Engineer: The target is a Streptomyces killer toxin-like beta/gamma crystallin domain-containing protein from Micromonospora.

Target sequence: MAAGVAAAVLGLSTSLVTATAAQAAPDNCQNGQIVGLYANWPNSAMSWLSVCAGTFTVNKSGDLFESNNWSGWFQVGSRKTLFCDNQSLWVTGTPGQNAVVSKVYVSVTRMPGC

Starting minibinder: MTEDEKIEEKAEKLAEEARKIGYKAEVVKVEENYFNVKIYIPENGKIHVAPLDAEWPGPEPVLEYLRKLKQ

Predicted starting complex, target first:
């Protein structure tokens, strides 16, 4: 579509495309707040964290998930659990009971249901 | 009792006991056989969420956590 007639001379230039492809934007990490999984009752040792939105393969054990200013879901087995901003979630519903969180989705925008 | 009703009863028990300790709490049904208990903890300004399903063993570990916060 930018294939304007003026570009006919450079028929292959579509490949160089001045569409310098927009550089893959960095993850949305500008907020700086941590979304994280903590293991260990009663100690809360950091097991996994992100400061960015994204879908992450985690495969880490933990009992407490802290959302801070993020929303998304975390997965244990086949169940995805929605998390909303300003929440502390007991991963299994039971403090001190660890489970493996296989994936975390951290949304760029606030999740539906929040 | 249905399984859904059994889980709901456990969720309401947790919320009731959290209130006796001094915390605002509410039960939210997420879907069949799956409930969240939200517990509002002013000491840190956060909402604690216990997701409950049929495998949930009961409220005592949560209640012990809440009692320790009150110390």
């Amino acid at each position: 579509m930018a294939a304007g007639v003026a570009a006919a001379v450079l028929g292959l230039s579509t490949s160089l495309v001045t569409a310098t492809a927009a550089q893959a934007a960095p993850d949305n990490c500008q907020n700086g707040q941590i979304v994280g999984l903590y293991a260990n009752w009663p100690n809360s040792a950091m097991s996994w964290l992100s400061v960015c939105a994204g879908t992450f393969t985690v495969n880490k054990s933990g009992d407490l998930f802290e959302s801070n200013n993020w929303s998304g879901w975390f997965q244990v087995g086949s169940r995805k659990t929605l998390f909303c901003d300003n929440q502390s979630l007991w991963v299994t519903g039971t403090p001190g009971q660890n489970a493996v969180v296989s994936k975390v989705y951290v949304s760029v925008t606030r999740m539906p249901g929040c | 009792m249905t399984e859904d009703e059994k889980i709901e009863e456990k969720a309401e028990k947790l919320a009731e006991e959290a209130r006796k300790i001094g915390y605002k709490a509410e039960v939210v049904k997420v879907e069949e056989n799956y409930f969240n208990v939200k517990i509002y903890i002013p000491e840190n300004g956060k909402i604690h969420v216990a997701p409950l399903d049929a495998e949930w063993p009961g409220p005592e570990p949560v209640l012990e956590y809440l009692r320790k916060l009150k110390q």

Analyst: All structures and binding effects discussed here are computed predictions, not measurements.

Engineer: Binder Glu31 forms a salt bridge with target Arg79, and binder Ile39 grazes target Trp90. What does Glu31Arg/Ile39Val do to affinity?

Analyst: It lowers predicted affinity sharply, and no reliable complex emerges. Arginine probably repels target Arg79, though the edits' effects cannot be separated.

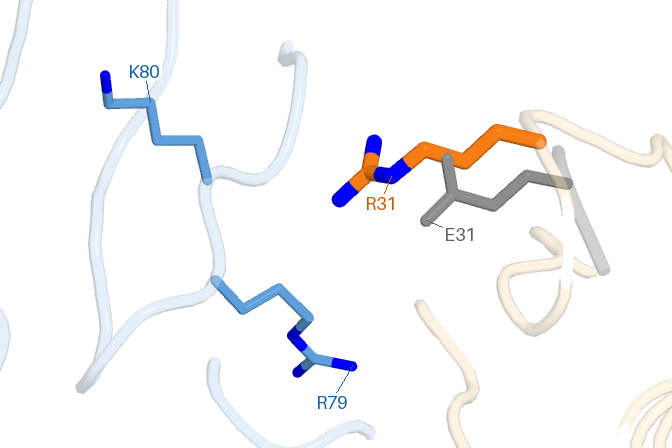
Binder Glu31Arg near target Arg79 and Lys80, with the old side chain gray, the new orange and target residues blue. In every panel, a dashed line is a polar contact in that particular model; the text goes by what most predictions agree on, which may be fewer bonds.

Engineer: Binder Val49, in strand 3, rests against target Gln87 and Leu89 and pairs its backbone with target Ser88 and Trp90. Is Val49Ile an upgrade?

Analyst: No, a large predicted downgrade, with no dependable docking. The paired strands may leave no room for an extra carbon.

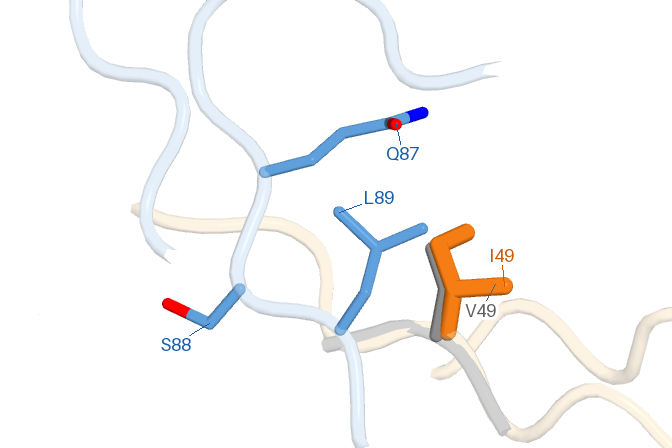
Binder Val49Ile with target Gln87, Ser88 and Leu89.

Engineer: Binder His48 lies against target Ser88 and Trp90, and binder Pro61, in helix 2, against target Thr94. Is His48Val/Pro61Ile likely to make the binder stickier?

Analyst: No, it is predicted to be far less sticky, and its placement is uncertain. Valine may cover the tryptophan poorly, or losing proline may alter the helix.

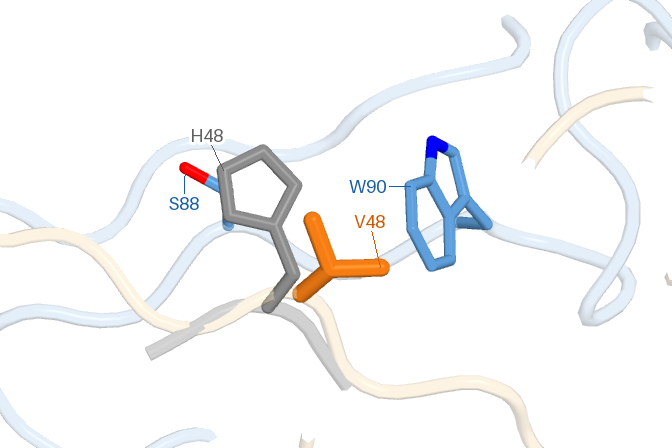
Binder His48Val overlaid on the earlier pose, with target Ser88 and Trp90.

Engineer: Binder Pro51, in strand 3, touches target Gly93. With Pro51Ile, does the binder hold on differently?

Analyst: Yes, it loses much of its modelled hold. Isoleucine reaches target Thr81 and Val91, but binder Ala50 and Val62 both lose target Trp90. The larger side chain seems to displace its neighbours.

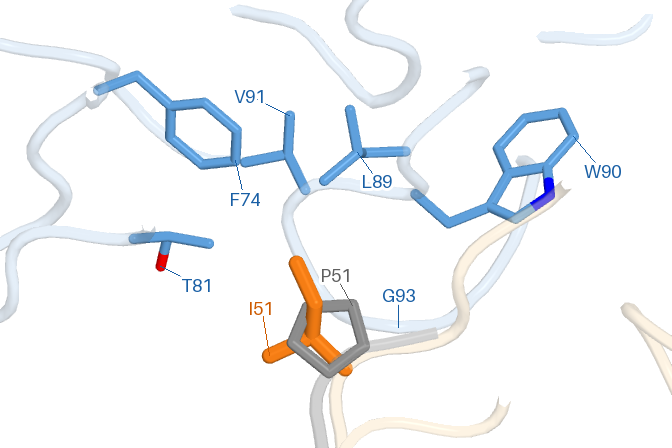
Binder Pro51Ile with target Thr81, Trp90, Val91 and Gly93.

Engineer: Summarise the consequence of Val49Arg, replacing the binder valine beside target Gln87 and Leu89.

Analyst: Greatly reduced predicted binding, without a credible bound structure. As with isoleucine, size is the likely problem, here with a charge added beside a leucine.

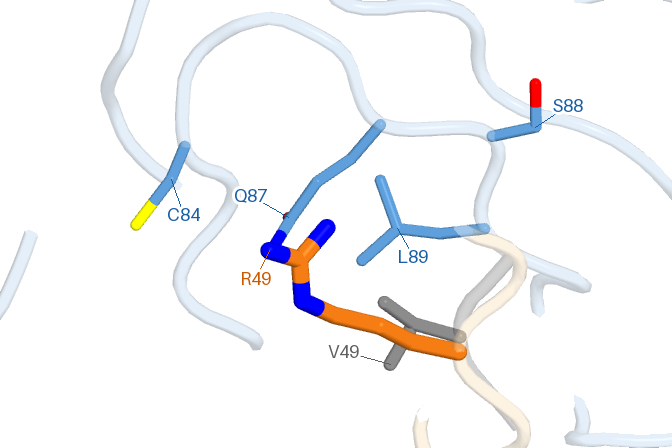
Binder Val49Arg overlaid on the earlier pose, with target Gln87, Ser88 and Leu89.

Engineer: Binder Lys38, in strand 2, brushes target Gln87, while binder Ala50 sits against target Trp90 and Gly93. Does Lys38Arg/Ala50Arg gain or lose affinity against the working design?

Analyst: It loses heavily in the predictions, which settle on no clear arrangement. Arginine may overfill the alanine's space, but either edit could be responsible.

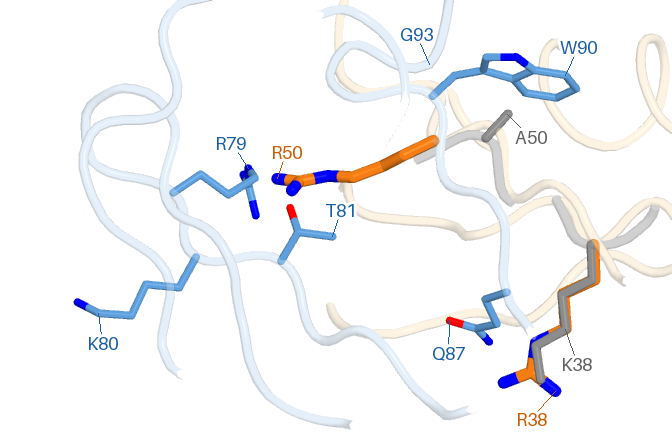
Binder Lys38Arg/Ala50Arg overlaid on the earlier pose, with target Gln87, Trp90 and Gly93.

Engineer: Binder Val62, in helix 2, contacts target Trp90 and Pro95. What does Val62Ile do to affinity?

Analyst: Nothing meaningful; computed affinity holds steady, and valine stays. Isoleucine keeps only target Pro95. Packing on target Trp90 thins, but binder His48 gains a hydrogen bond to it, perhaps compensating.

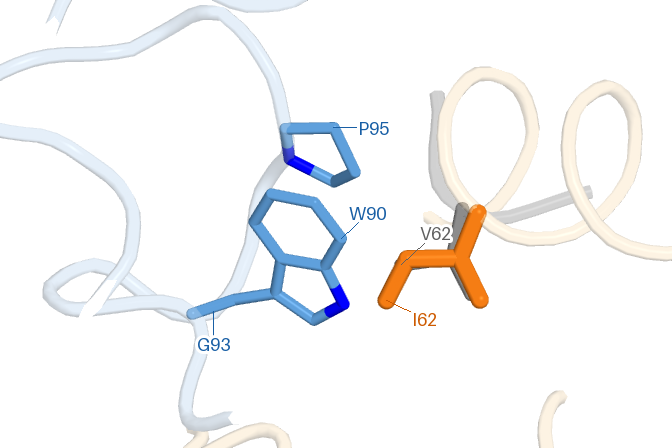
Binder Val62Ile with target Trp90, Gly93 and Pro95.

Engineer: Lys38Thr/Pro51Leu replaces the binder lysine skimming target Gln87 and the proline against target Gly93. Is it an upgrade?

Analyst: No, a steep predicted downgrade, with no trustworthy complex. Leucine may crowd the strand as isoleucine appears to, although threonine could contribute.

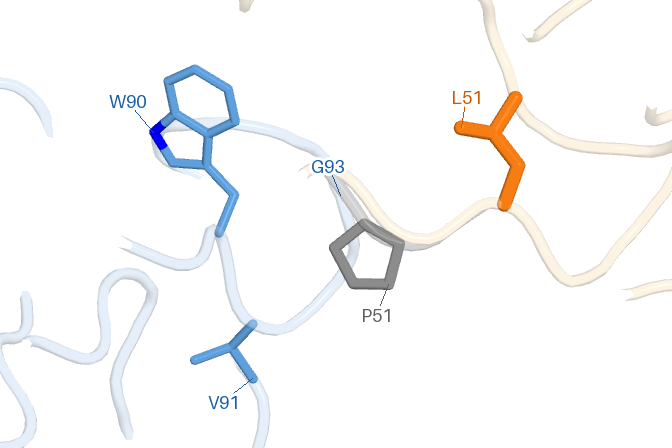
Binder Pro51Leu overlaid on the earlier pose, with target Trp90, Val91 and Gly93.

Engineer: Binder Tyr34, in strand 2, leans on target Arg79 and hydrogen-bonds to target Thr81. Is Tyr34Phe likely to be stickier?

Analyst: Yes, it is predicted to be stickier and becomes the working design. The ring stays against target Arg79, while the hydrogen bond goes. Perhaps that bond does not repay the cost of stripping water from the hydroxyl.

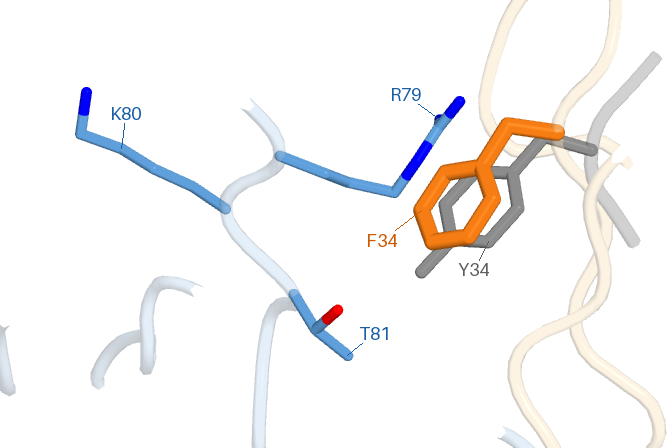
Binder Tyr34Phe with target Arg79, Lys80 and Thr81.

Engineer: Binder Pro51 now touches target Thr81 and Gly93. Does swapping in Pro51Asp change the hold?

Analyst: Yes, the expected hold is far weaker, and the docking is unresolved. Aspartate is small, so bulk cannot be this position's whole story. Burying a charge or losing proline's rigid ring may matter.

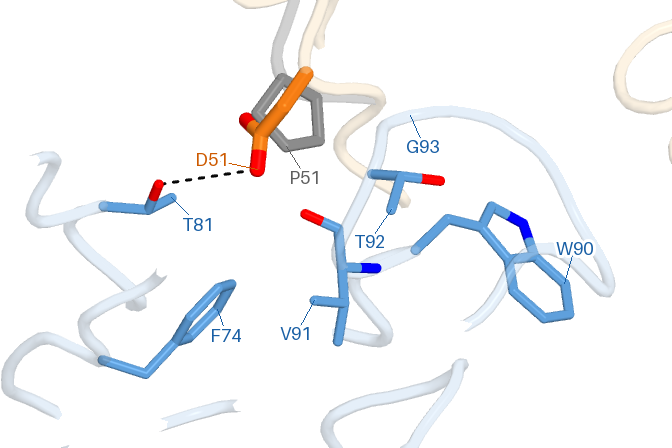
Binder Pro51Asp with target Thr81, Trp90 and Gly93.

Engineer: Summarise the consequence of Ala50Asn/Pro51Phe, which changes that proline and the binder alanine against target Trp90 and Gly93.

Analyst: Much reduced binding is predicted, with no convincing placement. Both edits enlarge compact residues, and either could spoil the close fit.

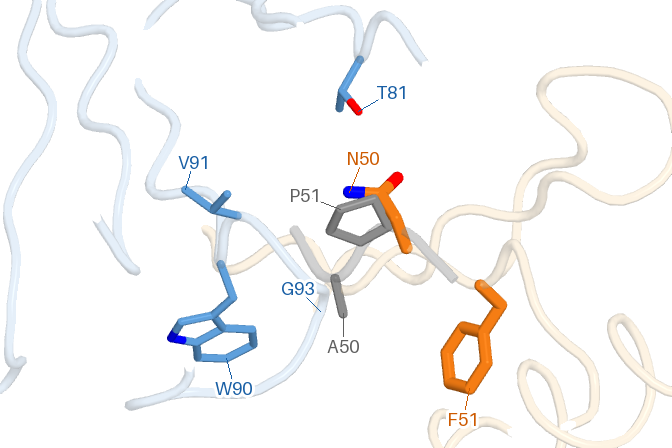
Binder Ala50Asn/Pro51Phe overlaid on the earlier pose, with target Thr81, Trp90 and Gly93.

Engineer: Binder Tyr65, in helix 2, rests on target Trp90. Does Tyr65Arg gain or lose affinity?

Analyst: Neither; predicted affinity is conserved, and the edit is not kept. Arginine meets target Pro95 instead, and binder His48, Ala50 and Val62 also come off target Trp90. The contacts do not explain why this costs so little.

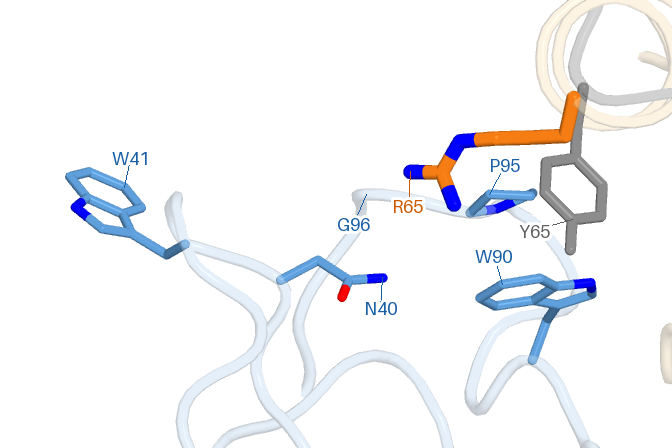
Binder Tyr65Arg with target Trp41, Trp90 and Pro95.

Engineer: Binder His48 touches target Ser88 and shares target Trp90 with binder Tyr65. What does His48Arg/Tyr65Phe do to affinity?

Analyst: It raises predicted affinity, and both edits join Tyr34Phe in the working design. Those contacts persist, arginine also reaches target Leu64, and binder Pro51 gains target Trp90. Arginine's reach and phenylalanine's less polar ring may suit this hydrophobic patch, but neither can be credited alone.

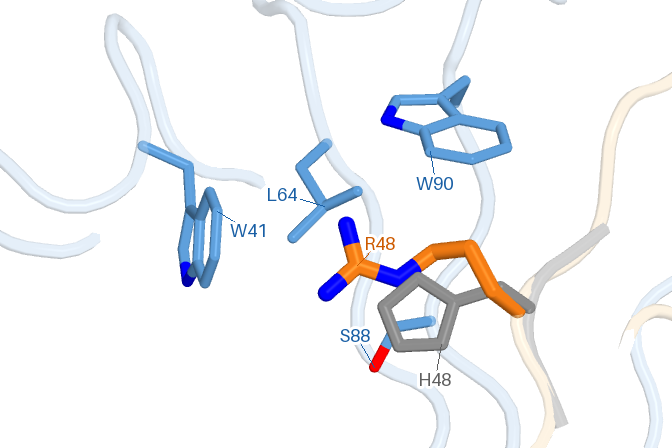
Binder His48Arg with target Leu64, Ser88 and Trp90.

Engineer: Binder Pro51 now sits among target Thr81, Trp90 and Gly93. Is Pro51Tyr an upgrade?

Analyst: No, a major predicted downgrade, lacking a well-defined complex. Like the other replacements, tyrosine probably cannot reproduce proline's compact shape and backbone constraint.

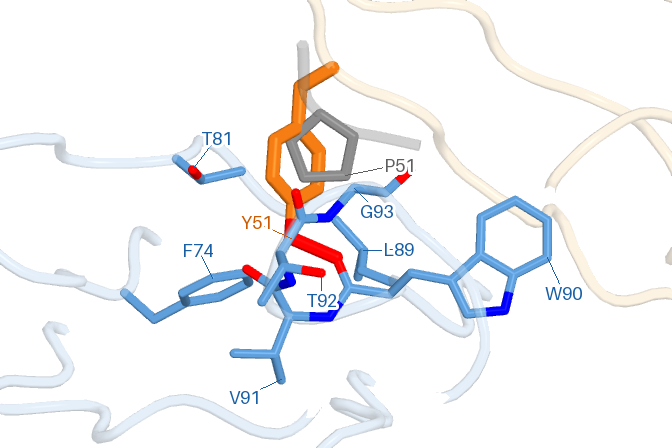
Binder Pro51Tyr with target Thr81, Trp90 and Gly93.

Engineer: Binder Glu55, in a loop, has no lasting target contact. Is Glu55Asp likely to be stickier?

Analyst: No, predicted binding is about unchanged, so glutamate stays. Aspartate also finds no steady partner and keeps the charge, which may explain the tolerance, although binder Pro51 slips off target Trp90.

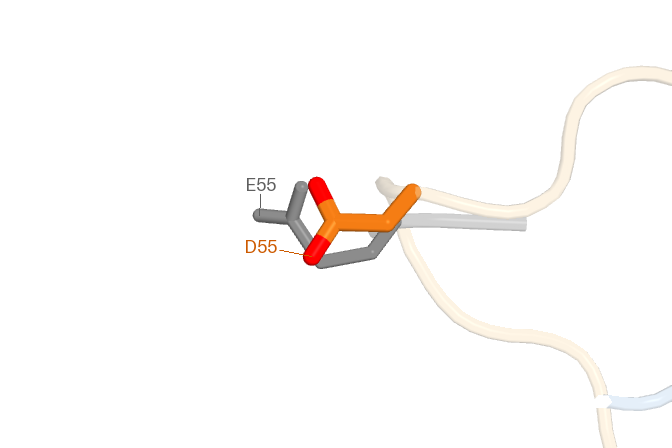
Binder Glu55Asp, with no target residue close enough to draw.

Engineer: Lys38Gln/Glu55Asp combines that loop edit with a change to the binder lysine grazing target Gln87. Does the binder hold on differently?

Analyst: Yes, its modelled hold is much weaker. Glutamine hydrogen-bonds to the backbone of target Leu82, and binder Val28 and Val30 gain contact with that leucine. However, binder Phe34 leaves target Arg79 and Thr81, and binder Gly45 loses its backbone bond to target Asn86. Since Glu55Asp alone is neutral, Lys38Gln probably drives this shift.

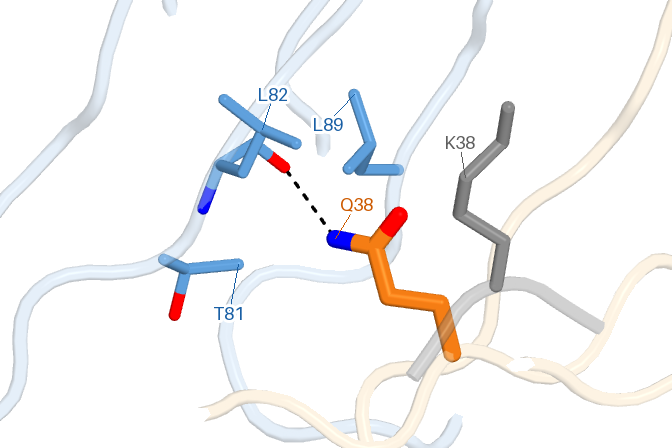
Binder Lys38Gln with target Thr81, Leu82 and Leu89, the old binder overlaid on the new pose.

Engineer: Binder Asn44 is another loop residue without a steady target partner. Summarise the consequence of Asn44Thr.

Analyst: Essentially unaltered predicted binding, and the working design stands. Threonine makes no lasting contact either, so little is probably at stake.

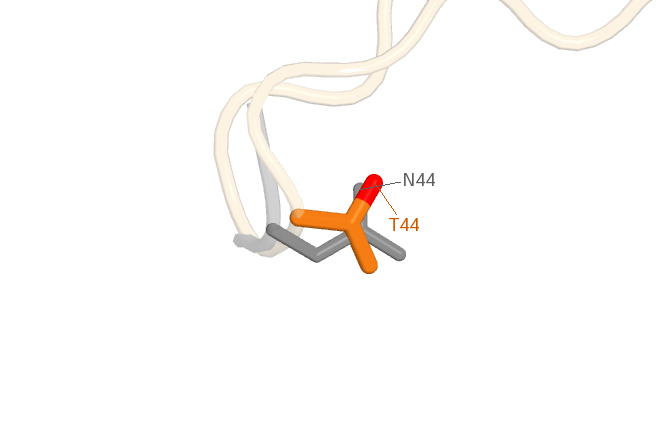
Binder Asn44Thr, with no target residue close enough to draw.

Engineer: Binder Trp56, in a loop, lies against target Gly93 and hydrogen-bonds to its backbone. Does Trp56Phe gain or lose affinity?

Analyst: It loses a great deal of predicted affinity. Phenylalanine only skims target Gly93, and binder Ala50 loses that contact too. The smaller ring lacks tryptophan's NH donor, so both packing and hydrogen bonding probably suffer.

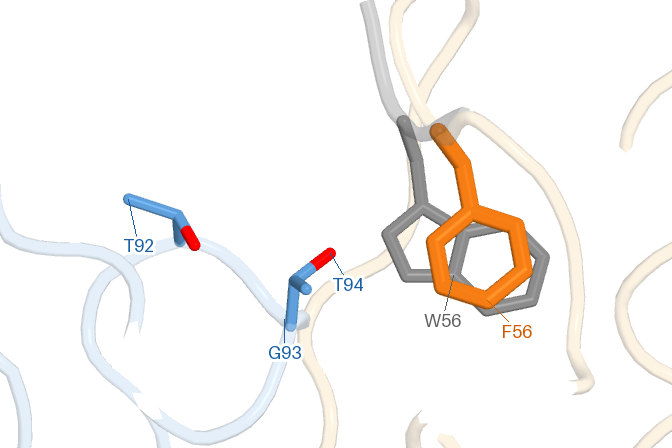
Binder Trp56Phe with target Thr92, Gly93 and Thr94.

Engineer: Which design is best overall?

Analyst: The one carrying Tyr34Phe/His48Arg/Tyr65Phe. It is predicted to bind far better than the start, with a confidently modelled interface.

Final sequence: MTEDEKIEEKAEKLAEEARKIGYKAEVVKVEENFFNVKIYIPENGKIRVAPLDAEWPGPEPVLEFLRKLKQ

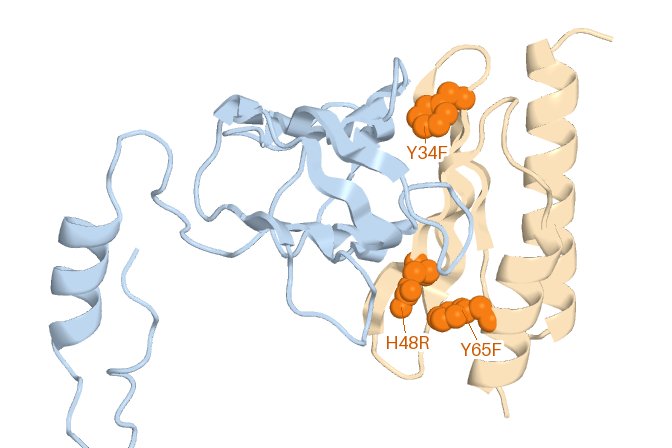
The final complex, with the target pale blue, the binder pale orange and side chains that differ from the start as orange spheres.

Engineer: What does this target want from a binder?

Analyst: The predictions favor a strand that pairs with target Asn86, Ser88 and Trp90 through the backbones of binder Gly45, Ile47 and Val49. Along it, they favor compact binder side chains: Val49, Pro51 and probably Ala50.

Around target Trp90, they favor binder Arg48 and Phe65 together, with valine or isoleucine at binder position 62 against target Pro95. Binder Phe34 suits target Arg79 and Thr81 better than tyrosine, and binder Trp56 offers target Gly93 a broad ring and a hydrogen bond. In the final model, binder Lys46 and Asp53 form salt bridges with target Glu66 and Arg79, respectively.

On the binder, the predictions argue against enlarging Val49, replacing Pro51 or shrinking Trp56 and, less certainly, against changing Lys38 or placing a positive charge opposite target Arg79. Conservative edits at binder loop positions 44 and 55 offer no expected gain.